# Reading an antibody interface on a RelE-family toxin, one change at a time

An arginine stands out on this site: a positively charged side chain beside a greasy patch, met by both an acid and an aromatic ring from the antibody. It belongs to an addiction module toxin of the RelE/StbE family from Helicobacter. The binder is an antibody Fv, a heavy and a light variable domain. Every structure here was modelled, and every outcome was predicted from those modelled interfaces; nothing was measured.

Target sequence: MKVQNQRVFLELKKLCQMTSLFKRMLKSLNPQDLSKLKIMIRTILSGKQLPRNYAKHPLKSQATYLDCHVRPDLVLIYRHDNSGLLLVDLGKHNKVFKK

Starting antibody, heavy then light: VH: QVQLQQSGAELVKPGASVKISCKASGYIFSLFSVNWVKQRPGKGLEWIGQILPIFDEANYNGKFKGKATLTADKSSSTAYMQFSSLTSEDSAVYFCARHNVMTGSEFLYWGQGTTLTVSS VL: DIQMTQTTSSLSASLGDRVSISCRASQDVSINLNWYQQKPDGTVKLLIHYKTRLHSGVPSRFSGSGFGTDYSLTITNLEQEDIATYFCQQDKSEPDTFGAGTKLEIK

The two are predicted to dock like this:
Amino acid sequence: MKVQNQRVFLELKKLCQMTSLFKRMLKSLNPQDLSKLKIMIRTILSGKQLPRNYAKHPLKSQATYLDCHVRPDLVLIYRHDNSGLLLVDLGKHNKVFKK
Amino acid sequence: QVQLQQSGAELVKPGASVKISCKASGYIFSLFSVNWVKQRPGKGLEWIGQILPIFDEANYNGKFKGKATLTADKSSSTAYMQFSSLTSEDSAVYFCARHNVMTGSEFLYWGQGTTLTVSS
Amino acid sequence: DIQMTQTTSSLSASLGDRVSISCRASQDVSINLNWYQQKPDGTVKLLIHYKTRLHSGVPSRFSGSGFGTDYSLTITNLEQEDIATYFCQQDKSEPDTFGAGTKLEIK
């Protein structure tokens, strides 16, 4: 795993909880997507303009999880509630939404 | 269960400084921005800016840059807004607010408001 | 900046009436339109988000609508508790901006 991905992993541990699935996907992320992911996490935490229609793809478990597109074919599944931020999955559209 | 409790009313003279507090409970303070809104009669509401405590990162409406300073103390779960060089135009009710978690940037939780009166 | 205009500053109506409060945006804000209620004691709460969706616990006599740059909050079967000032807000583009408010009074 590249030093950049390990550095971002350590930064994210301070901000949120992460599933084993998300951690695996993070390790293989290229530098450009890693940069975009960091920006997306800051956007989520700040409460700035998030796509309000992204809840139109509910997951198997209740609609407590949200999705956002880090880029067109890279989707983050997450939950942000009063208990904090949980990063659940990261990957291509067709793989993420089969779960 | 989410609560935003603001400091009490302030009466100050022109040219003075004031610091208004917003103490949060019922959620993880560091992981949500705290927003500040100004209300003057007949002028509606104006968004001043926000601070994201985990990064100590403030973002301002350009209209309020240089007028307001936003800070946060994570250890006390308290956000602050400081004004300097006060004028009568700064007399208003000021709210802190936090955004909704499920849908976006609308303000779901509001403090009770702090009345600031700048009077000679 | 996107400007939000509520040209009616005050509106008077009777109990049981239907009223509509207008809000115009300087550009199309689509679903990025919210409505807030401020009671006489100063407390503010969210009524409607996504232009048309009632926030949890808000009575169904409230509804939102809009097309293009023109948006409305409609209140049916007015009740005494509806005495308040109503603000529209856009959250499409920073800075977030609000209308000047429309004060609703029961005559």
């Amino acid at each position: 795993m590249k030093v950049q991905n390990q550095r971002v992993f350590l930064e994210l541990k301070k901000l949120c909880q992460m599933t084993s699935l998300f951690k695996r996907m993070l390790k293989s992320l290229n530098p450009q997507d890693l940069s975009k992911l960091k920006i997306m996490i800051r956007t989520i935490l700040s409460g700035k303009q998030l796509p309000r229609n992204y809840a139109k793809h509910p997951l198997k478990s209740q609609a407590t999880y949200l999705d956002c597109h880090v880029r067109p074919d890279l989707v983050l599944i997450y939950r942000h509630d009063n208990s904090g931020l949980l990063l659940v999955d990261l990957g291509k559209h067709n793989k993420v939404f089969k779960k | 269960q989410v609560q935003l409790q603001q400091s009490g009313a302030e009466l100050v003279k022109p040219g003075a400084s004031v610091k208004i507090s917003c103490k949060a409970s019922g959620y993880i303070f560091s992981l949500f921005s705290v927003n500040w809104v100004k209300q003057r009669p007949g002028k509606g509401l104006e968004w001043i800016g926000q601070i994201l405590p985990i990064f100590d990162e403030a973002n301002y409406n350009g209209k309020f840059k240089g007028k307001a300073t936003l800070t946060a103390d994570k250890s006390s779960s308290t956000a602050y807004m400081q004004f300097s060089s006060l004028t009568s135009e700064d007399s208003a009710v000021y709210f802190c607010a936090r955004h909704n978690v499920m849908t976006g940037s609308e303000f779901l939780y509001w403090g009770q408001g702090t009345t600031l009166t700048v009077s000679s | 900046d996107i400007q939000m205009t509520q040209t009616t500053s005050s509106l008077s109506a009777s109990l049981g009436d239907r009223v509509s409060i207008s809000c115009r945006a300087s550009q199309d804000v689509s679903i990025n339109l919210n409505w807030y209620q401020q009671k006489p004691d100063g407390t503010v709460k969210l009524l409607i988000h996504y232009k048309t969706r009632l926030h949890s616990g808000v009575p169904s006599r409230f509804s939102g609508s809009g097309f293009g740059t023109d948006y409305s909050l409609t209140i049916t079967n007015l009740e005494q508790e509806d005495i308040a000032t109503y603000f529209c807000q856009q959250d499409k583009s920073e800075p977030d901006t609000f209308g000047a408010g429309t004060k609703l009074e029961i005559k």

Numbering runs sequentially along each chain. The arginine is the target's Arg42, which formed a salt bridge with heavy Glu57 and lay against heavy Phe55. Nearby, heavy Leu31, Leu52 and Ile54 covered the target's Leu15, Leu45 and Ser46. The first and third heavy loops reached the target's strand and loop from His80 to Ser83. Each variant below is compared with the parent sequence, meaning the best design at that point.

## Heavy H99T with light N34E

Heavy His99, in the third heavy loop, rested against the target's Ser46 and Gly47. Light Asn34, in the first light loop, had no steady target contact. The double variant was a poorer predicted binder, and the parent sequence stayed. The model gave no reliable placement for either new residue. Threonine offers less surface than histidine, which may have mattered, but the light change could also have contributed.

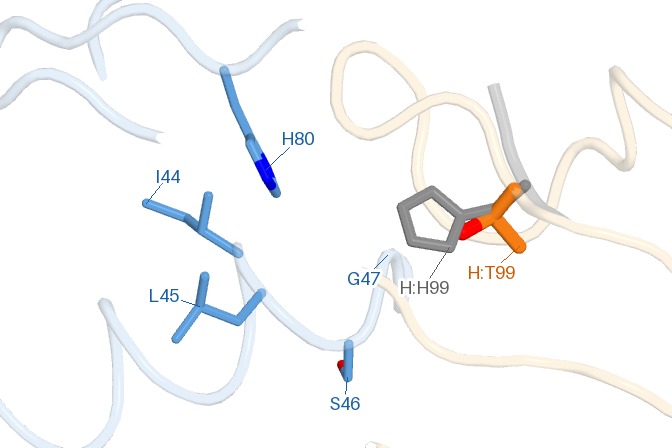
Heavy H99T beside target residues Ile44, Leu45, Ser46, Gly47 and His80, with the old side chain gray, the new one orange and the target blue. Dashes in these pictures mark polar contacts in a single prediction; the description keeps to bonds found in a majority of the models.

## Heavy H99P

Here the same histidine was changed alone, to proline. This variant was predicted to bind far more weakly, so the parent sequence was kept. Again its placement was too uncertain for contacts to be read. Proline lacks histidine's polar aromatic ring and stiffens the backbone, either of which could have hurt in this loop.

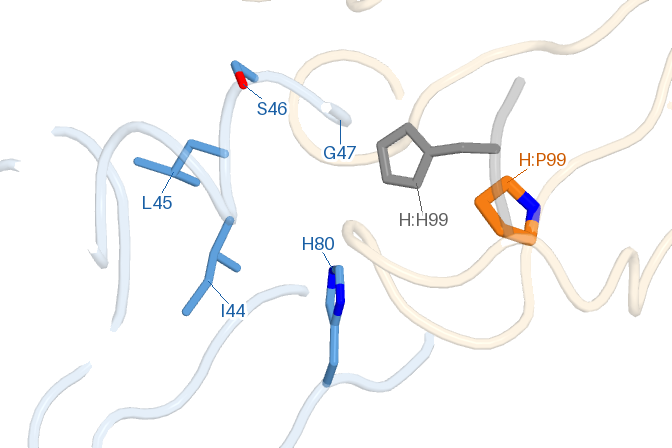
Heavy H99P beside target residues Ile44, Leu45, Ser46, Gly47 and His80.

## Heavy R98S with heavy V101I

Both changes fell in the third heavy loop. Arg98 hydrogen-bonded to the target's Asn82, and Val101 sat against His80. Together they made a far poorer predicted binder, and neither was carried forward. No trustworthy contacts came from the model. Serine is much shorter than arginine, so a lost reach to Asn82 is a plausible cause, though the pair cannot be separated.

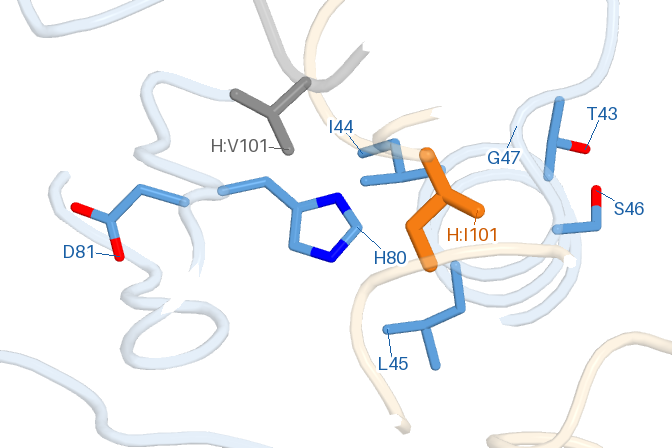
Heavy V101I, with the variant laid onto the earlier design's pose, near target residues Thr43, Ile44, Leu45, Ser46, Gly47, His80 and Asp81.

## Heavy L52P with light Y50D

Heavy Leu52, in the second heavy loop, covered the target's Leu45 and Ser46. Light Tyr50, in the second light loop, made no steady contact. The variant was predicted to bind more weakly, leaving the parent sequence in place. Pro52 kept Ser46 but lost Leu45, heavy Leu31 lost Leu15, and heavy Gln50 lost its hydrogen bond to the backbone of Ser46. Asp50 still made no steady contact. Proline's smaller greasy surface may explain part of this.

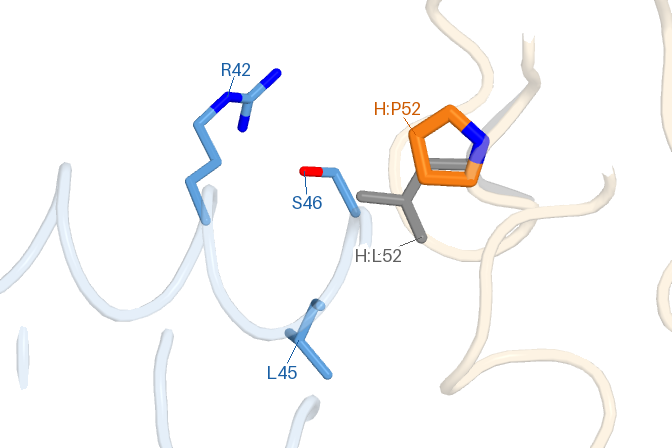
Heavy L52P beside target residues Arg42, Leu45 and Ser46.

## Heavy F55Q

Heavy Phe55, also in the second heavy loop, lay across the target's Leu15 and Arg42. With glutamine there, the design was a poorer predicted binder, and the change was dropped. The new residue could not be placed with confidence. Glutamine is polar and has no aromatic ring, so it probably suited greasy Leu15 less well.

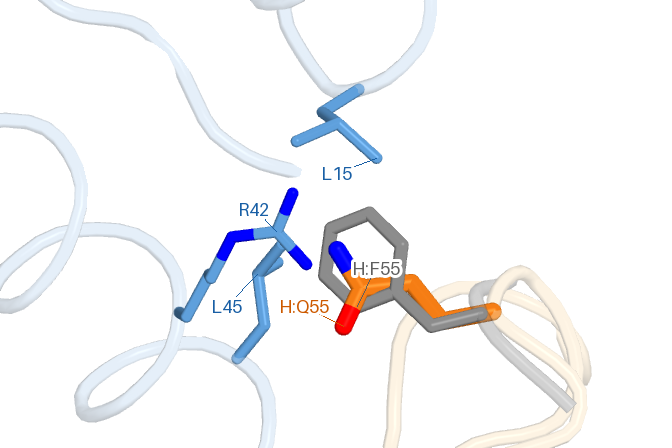
Heavy F55Q beside target residues Leu15, Arg42 and Leu45.

## Light N32Y

Light Asn32, in the first light loop, only grazed the target's Gln49. Changing it to tyrosine gave a better predicted binder, and N32Y joined the parent sequence. Tyr32 now lay against Gln49, and light Asp91 gained a hydrogen bond to the same residue. Heavy Met102 picked up Arg79 and His80, while heavy Leu31 let go of Leu15. The likely reason is size: tyrosine has more surface to offer Gln49 than asparagine.

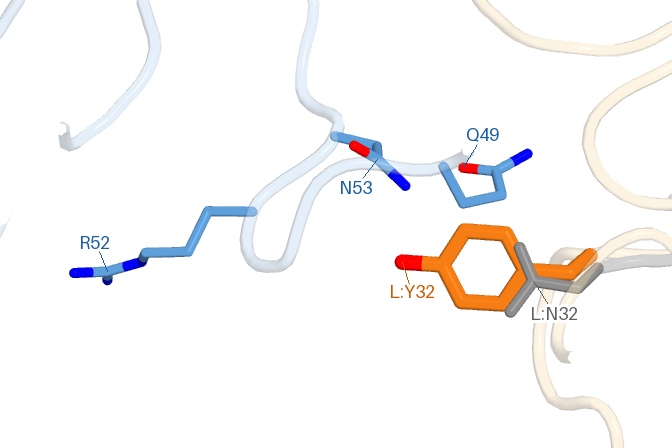
Light N32Y beside target residues Gln49, Arg52 and Asn53.

## Heavy F32L with heavy S33E

These neighbors sit in the first heavy loop. Phe32 touched the target's His80, Asp81 and Asn82. Ser33 shared a backbone hydrogen bond with Leu45, and its side chain bonded to the backbone of Ser46. The double variant was predicted to bind more weakly and was set aside. The antibody settled in a different pose, with Leu32 against Thr19 and Glu33 hydrogen-bonded to Ser20. A large, charged side chain in place of small serine may have been poorly tolerated, but the leucine could share the blame.

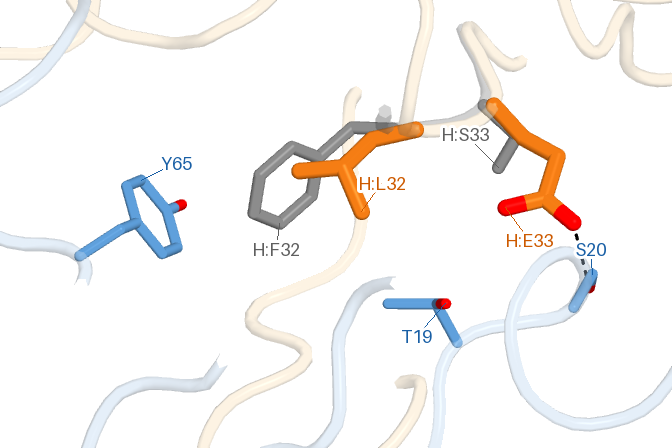
Heavy F32L and S33E, with the old binder laid onto the new pose, near target residues Thr19, Ser20 and Tyr65.

## Heavy L52F

Heavy Leu52 returned, this time changed alone to phenylalanine; in the parent sequence it still covered Leu45 and Ser46. The variant was a far poorer predicted binder, so leucine remained. Phe52 touched Arg42 and Ser46 but not Leu45. Heavy Ile54 gained Glu11 and Leu12, and Leu31 traded Leu45 for Leu15, while heavy Ile28 lost its contacts with Asn82 and Ser83. The bulkier ring probably did not fit leucine's place.

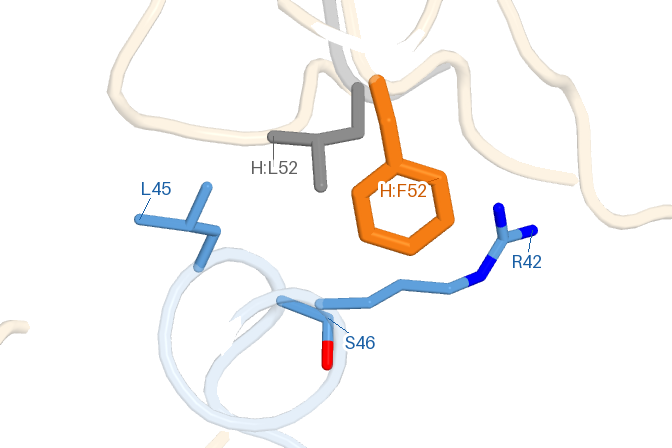
Heavy L52F, with the old binder laid onto the new pose, near target residues Arg42, Leu45 and Ser46.

## Heavy S33K

Heavy Ser33, with its hydrogen bonds to Leu45 and Ser46, was changed alone to lysine. This variant was predicted to bind far more weakly, and serine stayed. The model offered no dependable view of Lys33. A long, positively charged side chain is a poor stand-in for a small, neutral one, which is the simplest explanation.

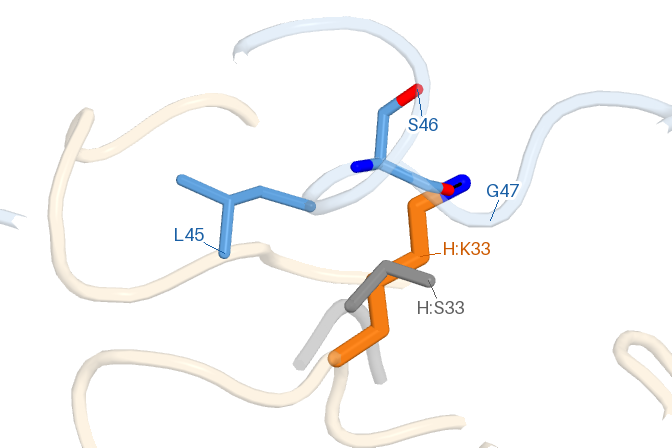
Heavy S33K beside target residues Leu45, Ser46 and Gly47.

## Heavy S33H with light Y50H

The same serine became histidine, alongside a change at light Tyr50, which still had no steady contact. The pair made a far poorer predicted binder, and both changes were discarded. His33 still touched Ser46 but lost both hydrogen bonds, and heavy Leu31 gave up Leu45, Gly84 and its backbone bond to His80 while gaining Leu15. Met102 gained Asp81. Histidine's greater size may have disturbed this tight spot; light His50 made no steady contact, though its part cannot be ruled out.

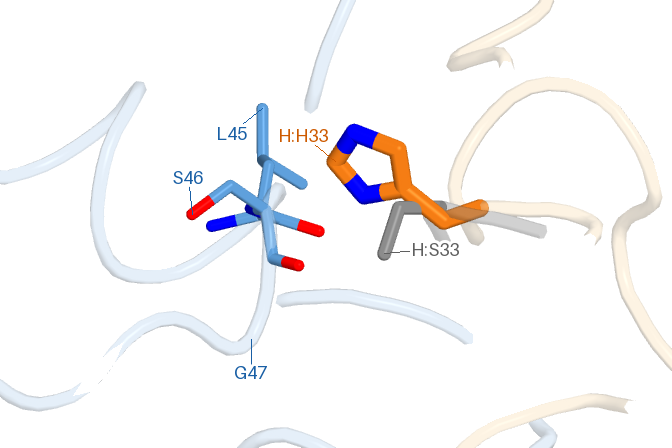
Heavy S33H beside target residues Leu45, Ser46 and Gly47.

## Heavy F32H with light Y32K

Heavy Phe32 lay against the target's His80, Asp81 and Asn82, and light Tyr32 against Gln49. With both changed, the variant was a better predicted binder, and both entered the parent sequence. Heavy His32 kept His80 and added a side-chain hydrogen bond to the backbone of Asp81. Light Lys32 merely skimmed Leu50, and light Asp91 lost its bond to Gln49. Histidine's polarity may account for the gain, but the trial does not isolate it.

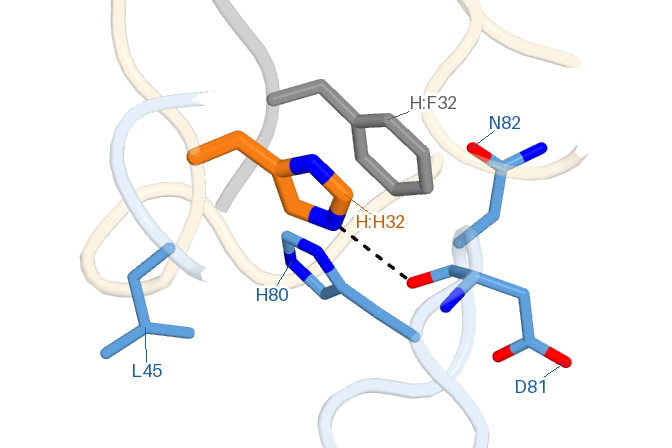
Heavy F32H beside target residues Leu45, His80, Asp81 and Asn82.

## Heavy S30I

Heavy Ser30, in the first heavy loop, had no steady target contact. Changed to isoleucine, it left predicted binding essentially unchanged, so the parent sequence stood. Ile30 did reach the target's Leu15, a sensible greasy pairing. The contacts do not explain why this brought no benefit.

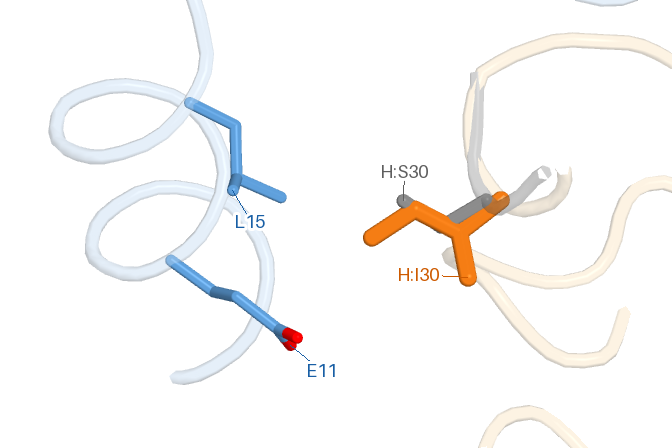
Heavy S30I beside target residues Glu11 and Leu15.

## Light K32Y with light D91N

Light Lys32 had its slight brush with Leu50, and light Asp91, in the third light loop, had no steady contact. The double variant was predicted to bind more tightly, and both changes were kept. Tyr32 again lay against Gln49, and Asn91 hydrogen-bonded to it. Heavy Ser105 joined them, bonding to Gln49 through both backbone and side chain. Neutral, polar side chains seem to suit this neutral, polar glutamine, though the two changes cannot be credited separately.

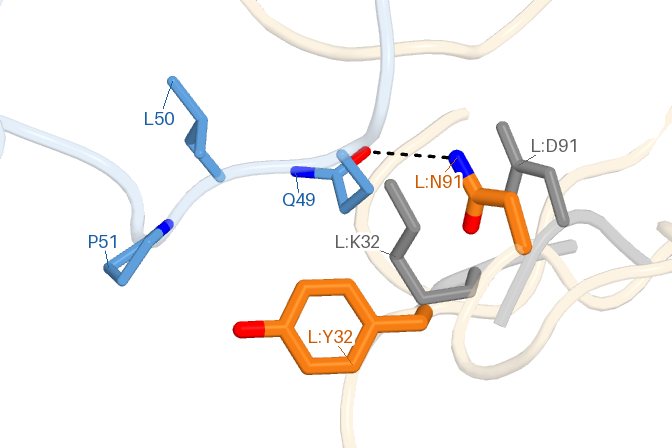
Light K32Y and D91N beside target residues Gln49, Leu50 and Pro51.

## Heavy G104M

Heavy Gly104, in the third heavy loop, made only slight contact with Gln49. The methionine variant was a poorer predicted binder, and glycine was retained. Met104 touched Gln49 no more than before. Ser105 lost both hydrogen bonds to Gln49 and bonded instead to the backbone of Gly47; Thr103 gained a backbone bond to Lys56, and Met102 lost Asp81. A bulky side chain in place of none may have shifted the loop.

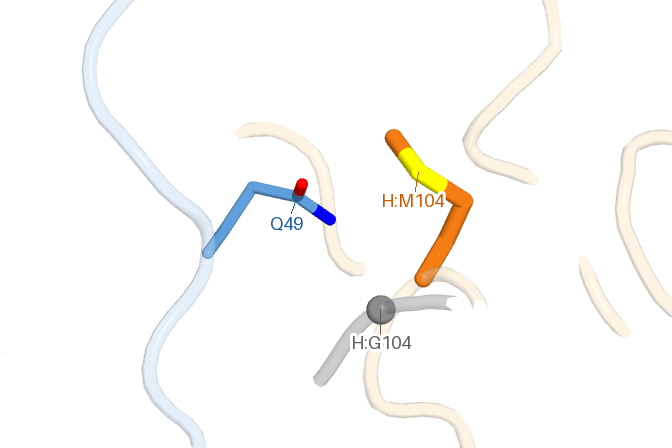
Heavy G104M beside target residue Gln49.

## Heavy F55S with heavy Y109R

Heavy Phe55 now covered Leu15, Arg42 and Leu45, while heavy Tyr109, in the third heavy loop, just met Asn82. The double variant was predicted to bind far more weakly, and the parent sequence held. Ser55 scarcely reached Arg42, and Arg109 had no steady contact. Leu52 lost Ser46, and Ser105 lost part of its grip on Gln49, while Gln50 gained Lys48. Small, polar serine cannot replace phenylalanine's greasy surface, a likely factor, though Y109R may have added to the loss.

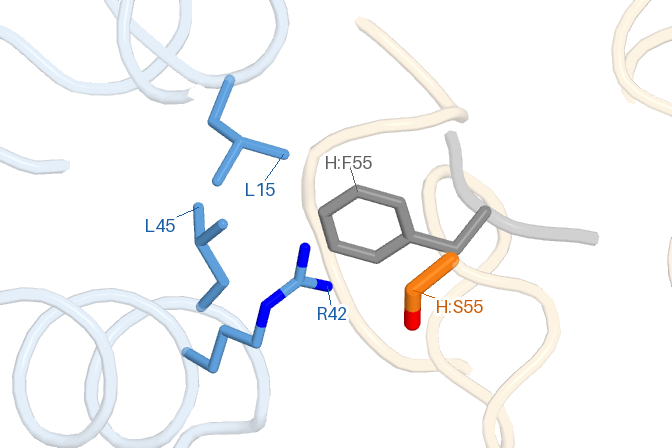
Heavy F55S beside target residues Leu15, Arg42 and Leu45.

## Heavy G26L with heavy S105T

Heavy Gly26, in the first heavy loop, lightly met Asn82, and heavy Ser105 held Gln49 with its two hydrogen bonds. Together the changes gave a poorer predicted binder, and neither was adopted. Leu26 did no more than Gly26 had. Thr105 touched Lys48 and Gln49 but lost both hydrogen bonds, and light Asn91 now bonded to Gln49 through its backbone rather than its side chain. Threonine's extra bulk may have disturbed the fit, but the pair leaves this open.

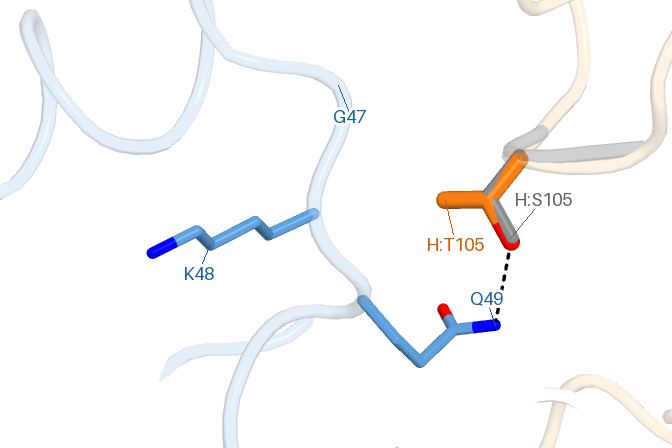
Heavy S105T, with the old binder laid onto the new pose, near target residues Gly47, Lys48 and Gln49.

## The final design

The best design carried heavy F32H, light N32Y and light D91N, and was a far better predicted binder than the starting antibody.

Final antibody, heavy then light: VH: QVQLQQSGAELVKPGASVKISCKASGYIFSLHSVNWVKQRPGKGLEWIGQILPIFDEANYNGKFKGKATLTADKSSSTAYMQFSSLTSEDSAVYFCARHNVMTGSEFLYWGQGTTLTVSS VL: DIQMTQTTSSLSASLGDRVSISCRASQDVSIYLNWYQQKPDGTVKLLIHYKTRLHSGVPSRFSGSGFGTDYSLTITNLEQEDIATYFCQQNKSEPDTFGAGTKLEIK

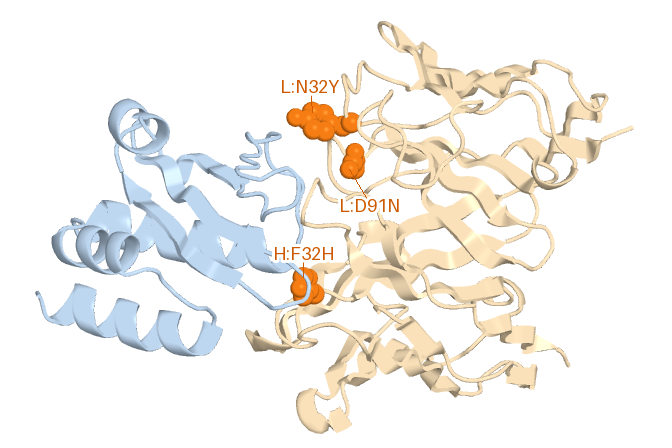
The whole final complex, target pale blue and binder pale orange, with the side chains that differ from the start as orange spheres.

## What this target wants from a binder

The predictions favor a greasy second heavy loop over the target's Leu15, Leu45 and Arg42. Position 55 wants phenylalanine: glutamine alone lost, and serine lost in a pair. Position 52 wants leucine, since phenylalanine alone fared far worse and proline lost in company. Glu57, which pairs with Arg42, was never tested, but its opposite charge makes it sensible to keep.

In the first heavy loop, position 33 wants small, neutral serine; lysine alone was strongly disfavored, and glutamate and histidine lost in pairs. Histidine at 32 looks promising beside Asp81, though it was never tested alone. In the third heavy loop, His99 is best kept, and proline there avoided. Gly104 should stay small, and Ser105 is probably worth keeping.

Around the target's Gln49, the light chain does best with neutral, polar side chains. Tyrosine at 32 beat asparagine on its own; asparagine at 91 is supported only alongside it. Lysine at 32 remains unclear, because it appeared in one winning pair and was replaced in another.